# Binder design review: the DsbD N-terminal domain-containing protein

The target is the thiol:disulfide interchange protein DsbD N-terminal domain-containing protein from Gammaproteobacteria.

Target sequence: MLRLSKFSILCILLTWNLASSAPELIAEFKGTGNQTTVEFSVTAPWILDWRINSDYNKMVSFDLDLVDGTTGVLQGNVLRAKALGNGVRMFTTSGKYRFRINASFIRWHLKVQELTNEEAELYKPRRPR

Starting minibinder sequence: MELIKEKETKNGYFWLERNPETGEYTVYFEPNDGEEFYKFTFDGPEKSVLEYFDFLVEEYGNQ

Computed backbone of the complex, before any changes:
């Protein structure tokens, strides 16, 4: 009698479904102080995952711009921080870019990750209403 | 999550939440275009986070 239960197959499928993929890492930059990164290419949607730290927790300044990778033309200000912390910003523009960093006594860490449309929907915050 | 503050601005919507399990505060900004978002996480104290919330509102919200 065939007793290969649907439960056994379901359990195997459930364990496979728990193995989720991470967003695709495109570029990662670490440094201190002022820098313009090498160029990176992204297809929307993508995120910048940023973190800033310092031995000096007062009078910190961190300014991050996105510039065109070829021309250096400013595309926009990404972040202007006066406190230590971390965050995420999602972008909807594809292209070749560089980050331009102006920082005083700041250790910074930037990760650029591409998202699928499904992943992007999961990252969007829901308003409290 | 505990909602601390929220503000409708010229350029989008801000809200501030506190995670009672970690004590971390997070400021979110959702620009009016609806496709992008910003997330800023801080350890506190709450008074300092509220002051920074007002700063972000001016820098990103009302510009």
């Amino acid at each position: 009698m065939l007793r290969l239960s649907k439960f056994s197959i379901l359990c195997i499928l459930l364990t496979w479904n728990l193995a989720s993929s991470a967003p695709e890492l495109i570029a990662e930059f670490k440094g201190t102080g002022n820098q313009t990164t090498v160029e990176f290419s992204v297809t929307a949607p993508w995120i910048l995952d940023w973190r800033i730290n310092s031995d000096y927790n007062k009078m910190v300044s961190f300014d991050l711009d996105l510039v065109d990778g070829t021309t250096g033309v400013l595309q926009g200000n990404v972040l202007r921080a006066k406190a230590l912390g971390n965050g995420v910003r999602m972008f909807t523009t594809s292209g070749k870019y560089r980050f331009r960093i102006n920082a005083s006594f700041i250790r910074w860490h930037l990760k650029v990750q591409e998202l699928t449309n499904e992943e992007a929907e999961l990252y969007k915050p829901r308003r409290p209403r | 999550m505990e909602l601390i503050k929220e503000k409708e601005t010229k350029n989008g919507y801000f809200w501030l939440e506190r995670n009672p399990e970690t004590g971390e505060y997070t400021v979110y900004f959702e620009p009016n275009d609806g496709e992008e978002f910003y997330k800023f996480t801080f350890d506190g104290p709450e008074k300092s986070v509220l002051e920074y919330f007002d700063f972000l509102v001016e820098e990103y919200g009302n510009q």

All structures and binding effects described here, however plausible, are computed predictions rather than measurements.

## T41N

Predicted affinity is essentially unchanged. In the binder's fourth strand, T41 makes a backbone hydrogen bond with target N86. Asparagine keeps it and adds a side-chain hydrogen bond and packing with the same residue, to no evident benefit. The starting sequence remains the working design.

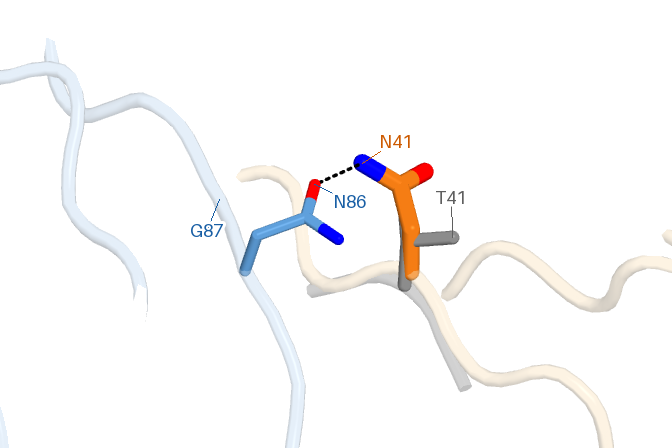
T41N beside target N86 and G87, with the old side chain in gray, the new one in orange and target residues in blue. In every panel, a dashed line is a polar contact in that particular model; the text follows the consensus of the predictions, so the two can differ.

## E35L+Y52F

This pair is predicted to boost binding. In a binder loop, E35 rests against target T92, whereas leucine reaches target P45, A120 and E121. On the binder helix, Y52 only grazes target R80 through K82, while phenylalanine settles against L79 and R80. Better nonpolar packing at either position could explain the gain. Both replacements enter the working design.

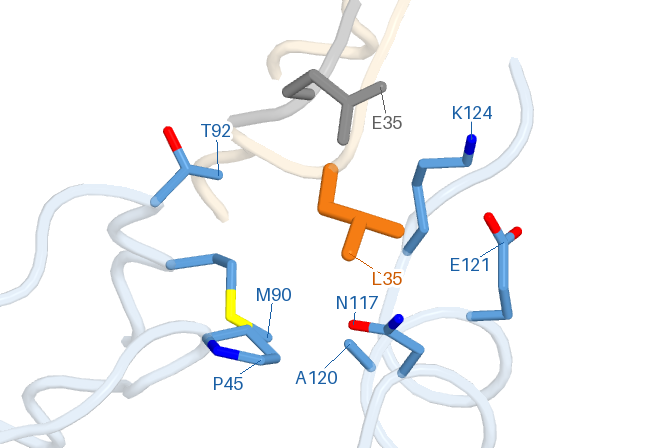
E35L among target residues including P45, T92, A120 and E121.

## F37L+S48R

Predicted affinity is much lower, and the pair is dropped. Binder loop residue F37 lies against target V88, M90 and Y123 through P125, and S48 on the binder helix hydrogen-bonds to the backbone of target K82. The variant cannot be placed reliably on the target, so its contacts are unknown and either replacement could be responsible.

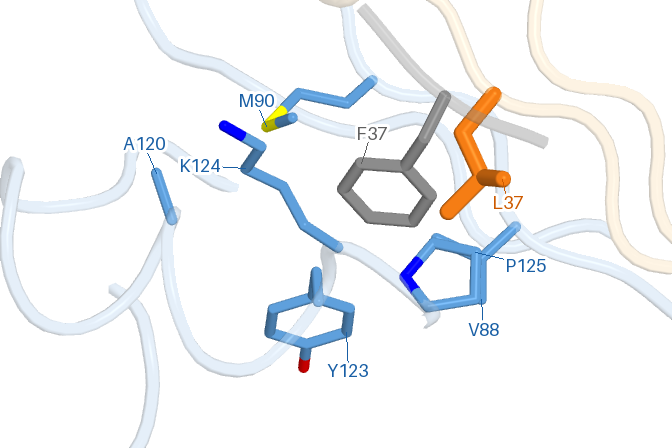
F37L with target V88, M90, A120, Y123, K124 and P125.

## Y13L

This replacement is predicted to diminish binding sharply. Y13, in the binder's second strand, lies against target R127, as does leucine. Nearby, binder E30 and P31 lose contacts with target K124, R126 and R127, although other contacts appear. An aromatic face may suit arginine's flat, charged group better than a branched aliphatic chain does. The working design keeps Y13.

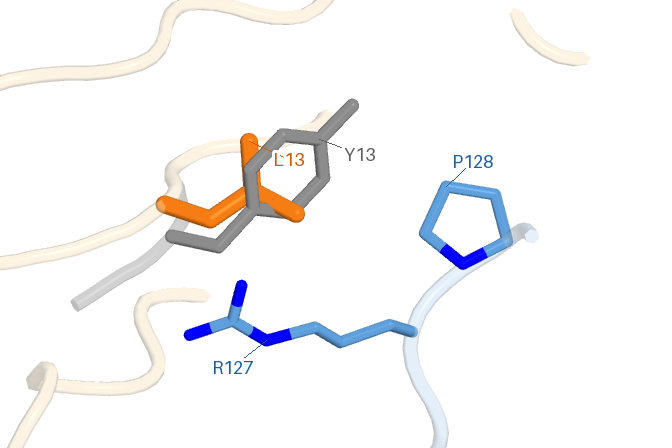
Y13L next to target R127 and P128.

## F37Y+F40P

The variant has far lower predicted affinity and is set aside. In the working design, F37 sits by target M90, while F40 in the fourth strand touches target W50, L79 and G87 through R89. No dependable bound structure emerges after the change. Proline removes a ring and a backbone hydrogen-bond donor, plausibly disturbing the strand, but the added hydroxyl at position 37 cannot be judged separately.

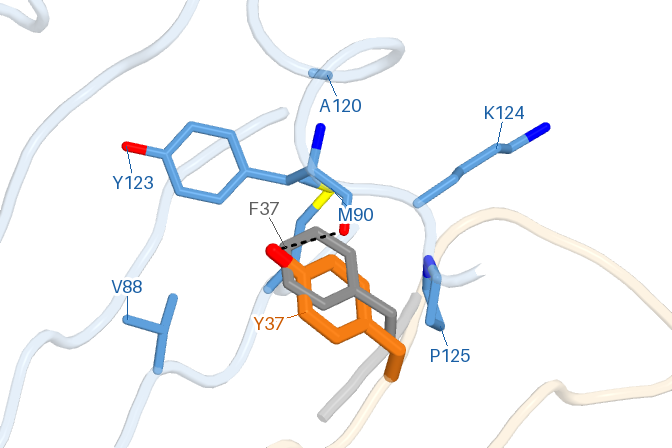
F37Y amid target residues including V88, M90, Y123 and P125.

## L35A

Alanine here is predicted to diminish binding greatly, so L35 stays. The shorter binder side chain gives up target P45, A120 and E121 and only brushes M90 and T92. Binder F37 also loses contact with target V88. A longer side chain may help seat this loop, though that need not mean a hydrophobic one.

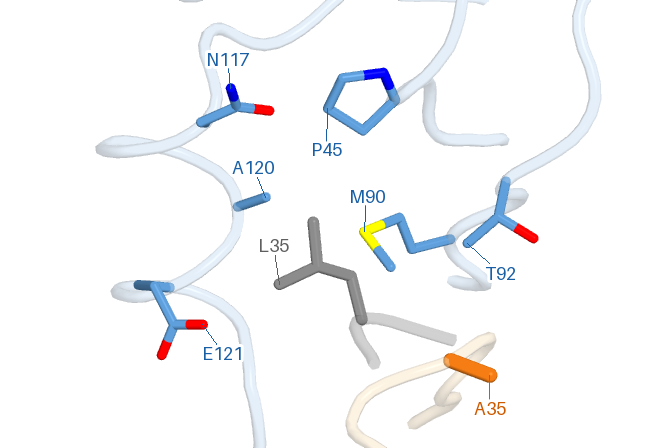
L35A with target P45, M90, T92, N117, A120 and E121.

## Y38W

Predicted affinity is much higher, and W38 joins the working design. Both residues, in the binder's fourth strand, lie against target R89, but the larger indole probably offers a better surface for cation–π interaction. Binder E36 also gains packing with target M90 and F91, and binder L3 with target P128. The E30 and P31 contacts lost with Y13L disappear here too, suggesting that they are dispensable.

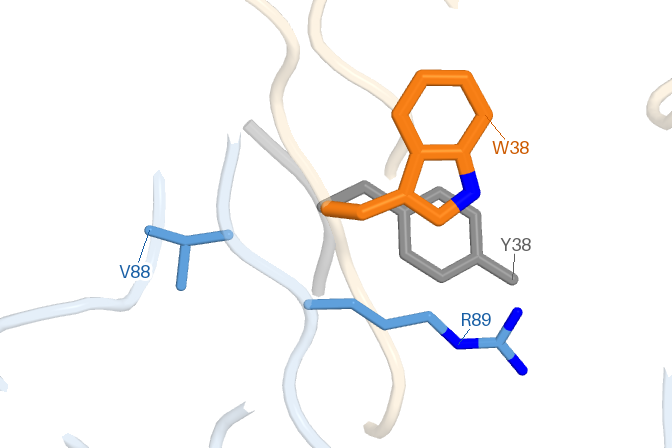
Y38W alongside target V88 and R89.

## F37L

On its own, this replacement is predicted to diminish binding substantially. Binder L37 retains the backbone hydrogen bond to target M90 and still touches M90, Y123, K124 and P125, so its partners alone do not explain the loss. Leucine may fill the site less well than a flat ring, and neighboring binder E36 loses its packing with target M90 and F91. F37 is retained.

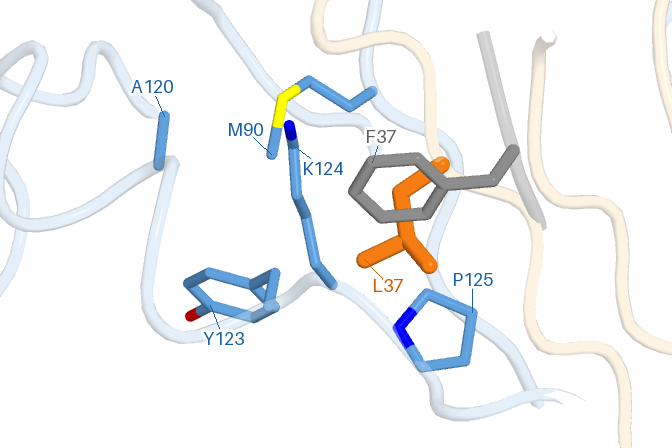
F37L with target M90, A120, Y123, K124 and P125.

## F29Y

Predicted binding stays about level. Neither residue at this position in the binder's third strand makes lasting contact with the target. Binder Y28 loses its contact with target P125 at no apparent cost. The working design is unchanged.

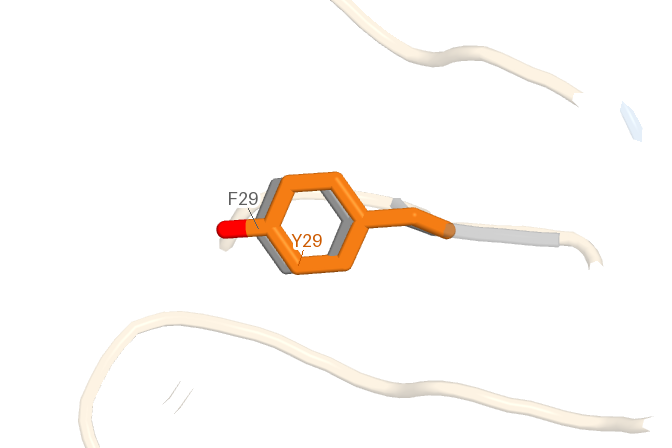
F29Y, with no target residue near enough to be drawn.

## F37A+K39Q

Together these give far lower predicted affinity, and neither is kept. Both binder positions preserve their backbone hydrogen bonds, to target M90 and V88 respectively. However, A37 packs only against target P125, and Q39 loses the lysine's packing with V88. Given the F37L result, the missing ring is a likely cause, although K39Q may contribute.

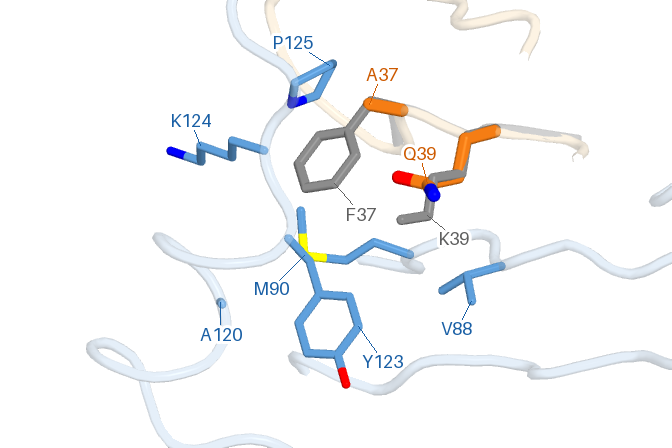
F37A+K39Q with target residues including V88, M90, Y123 and P125.

## L35E

Restoring glutamate leaves predicted affinity about the same. In the current working design, L35 only skims target M90 and T92, and glutamate rests against T92. Leucine thus appears unnecessary in this background, which cautions against crediting it alone for the E35L+Y52F gain. L35 remains in place.

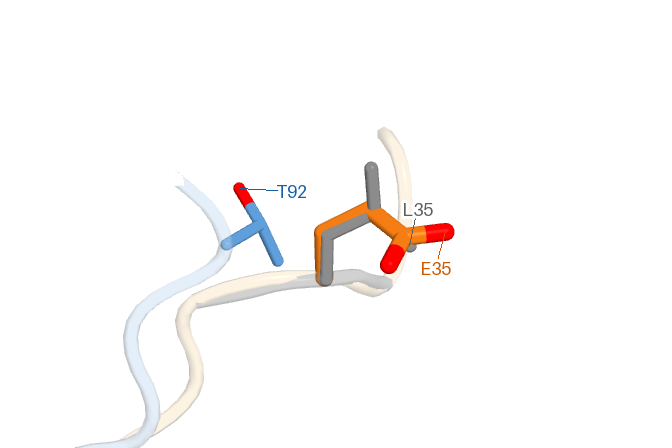
L35E beside target T92.

## E8D+F55V

This pair is predicted to diminish binding markedly and is discarded. F55 on the binder helix lies against target R80 and K82, while E8 in the first strand grazes target R127. Neither shorter residue maintains a contact, and binder E36 loses its salt bridge to target R89. Losing the ring against those long basic side chains seems the likelier cause, but it is not tested alone.

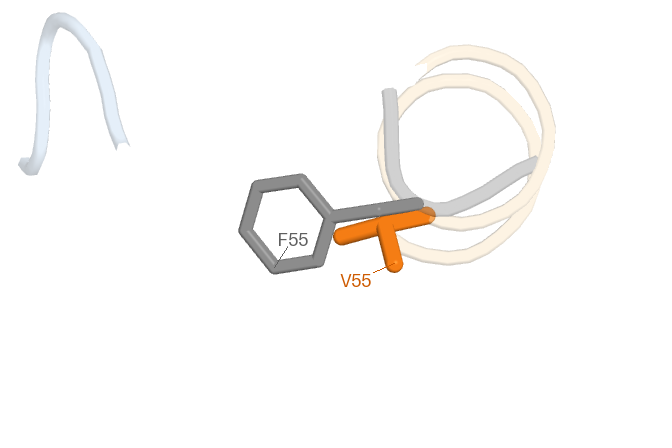
F55V, with the old binder laid onto the new pose and no target residue close enough to draw.

## S48D

There is little change in predicted affinity. By this stage, S48 on the binder helix has no persistent target contact, and aspartate makes none either, which may explain why the added charge is tolerated. The working design keeps serine.

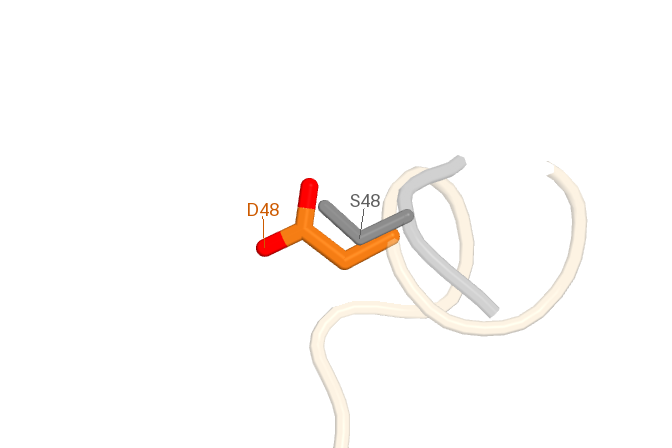
S48D, with no target residue within drawing distance.

## F40Y

Predicted affinity is comparable to that of the working design. Tyrosine preserves this binder strand position's packing against target W50, L79, A81, G85 and N86, and adds a hydrogen bond to the backbone of A83. That bond may merely repay the cost of taking the hydroxyl out of water. F40 stays.

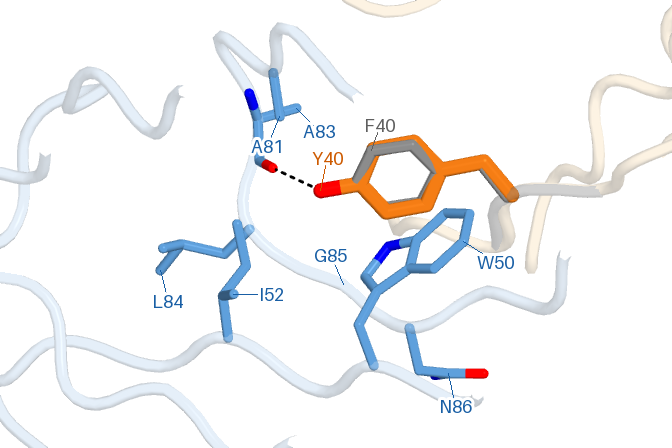
F40Y among target residues including W50, A81, A83, G85 and N86.

## W15V+E36F

The variant is predicted to diminish binding severely. W15, in the binder's second strand, spans target P125 through P128. Binder loop residue E36 forms a salt bridge with target R89 and hydrogen bonds with T92. The altered binder has no reliable placement. Valine offers less surface and phenylalanine cannot make those polar bonds, so either could be at fault. Neither is adopted.

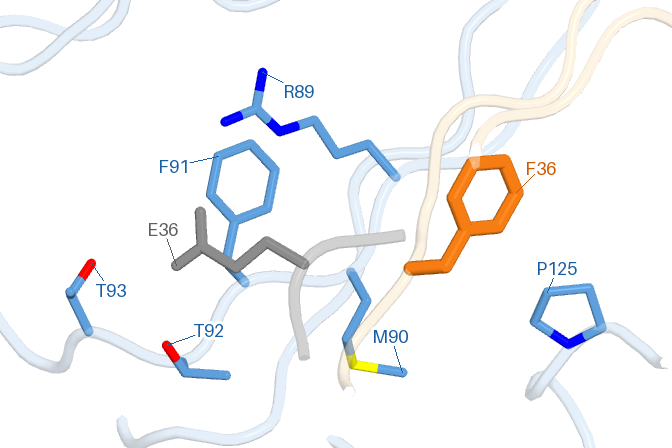
E36F, with the variant laid onto the earlier design's pose, near target R89 through T93 and P125.

## F42Q+D43K

Predicted affinity is higher, and both replacements pass into the working design. In the binder's fourth strand, F42 lightly touches target L84, and glutamine similarly brushes A83 and L84. Binder loop position 43 has no stable contact before or after. These slight contacts do not explain the gain. It may be indirect, since binder F40 trades target N86 for A83 and binder F52 picks up target K82.

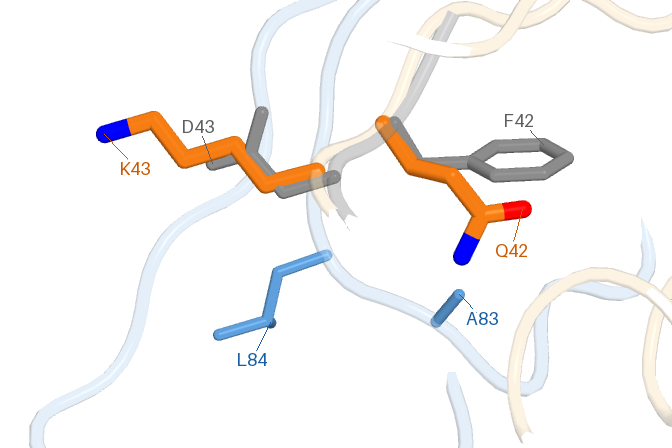
F42Q+D43K near target A83 and L84.

## Y28E+Y60H

Predicted binding is roughly unchanged. Y28, in the binder's third strand, rests on target P125, which glutamate hardly reaches. Binder Y60 hydrogen-bonds to target N77 and the backbone of R80, whereas histidine lies against L79 instead. Both replacements may be tolerated, or their effects may cancel. Neither is carried forward.

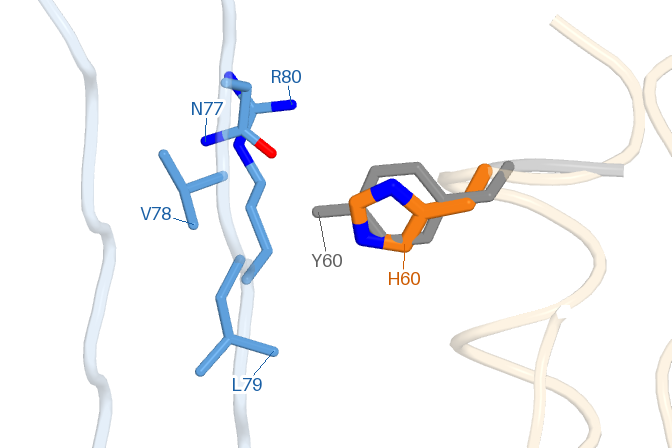
Y60H with target N77, V78, L79 and R80.

## The final design and what the predictions favor

The best design carries E35L+Y38W+F42Q+D43K+Y52F, and its predicted affinity is much higher than that of the starting sequence.

Final sequence: MELIKEKETKNGYFWLERNPETGEYTVYFEPNDGLEFWKFTQKGPEKSVLEFFDFLVEEYGNQ

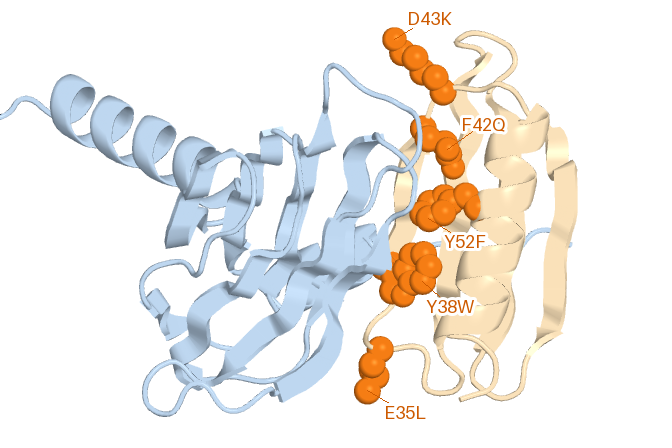
The whole final complex, with the target in pale blue, the binder in pale orange and side chains that differ from the start as orange spheres.

The predictions favor a binder that pairs its backbone with the target strand, joining binder positions 37, 39 and 41 to target M90, V88 and N86, and surrounds that pairing with aromatic side chains. Single replacements give the firmest evidence. They favor binder W38 against target R89, binder F37 between target M90 and Y123 through P125, and binder Y13 against target R127. Binder position 40 accepts phenylalanine or tyrosine beside target W50 and L79.

Paired replacements suggest, less certainly, keeping binder W15 along target P125 through P128, an acidic binder E36 by target R89 and T92, and binder F55 against target R80 and K82. Binder F52, Q42 and K43 are likewise supported only as parts of pairs.

The models argue against leucine at binder positions 13 and 37, alanine at 35 and probably proline within the pairing strand. Extra hydrogen bonds at 40 and 41 bring no clear predicted gain, while positions 29 and 48 tolerate tyrosine and aspartate respectively.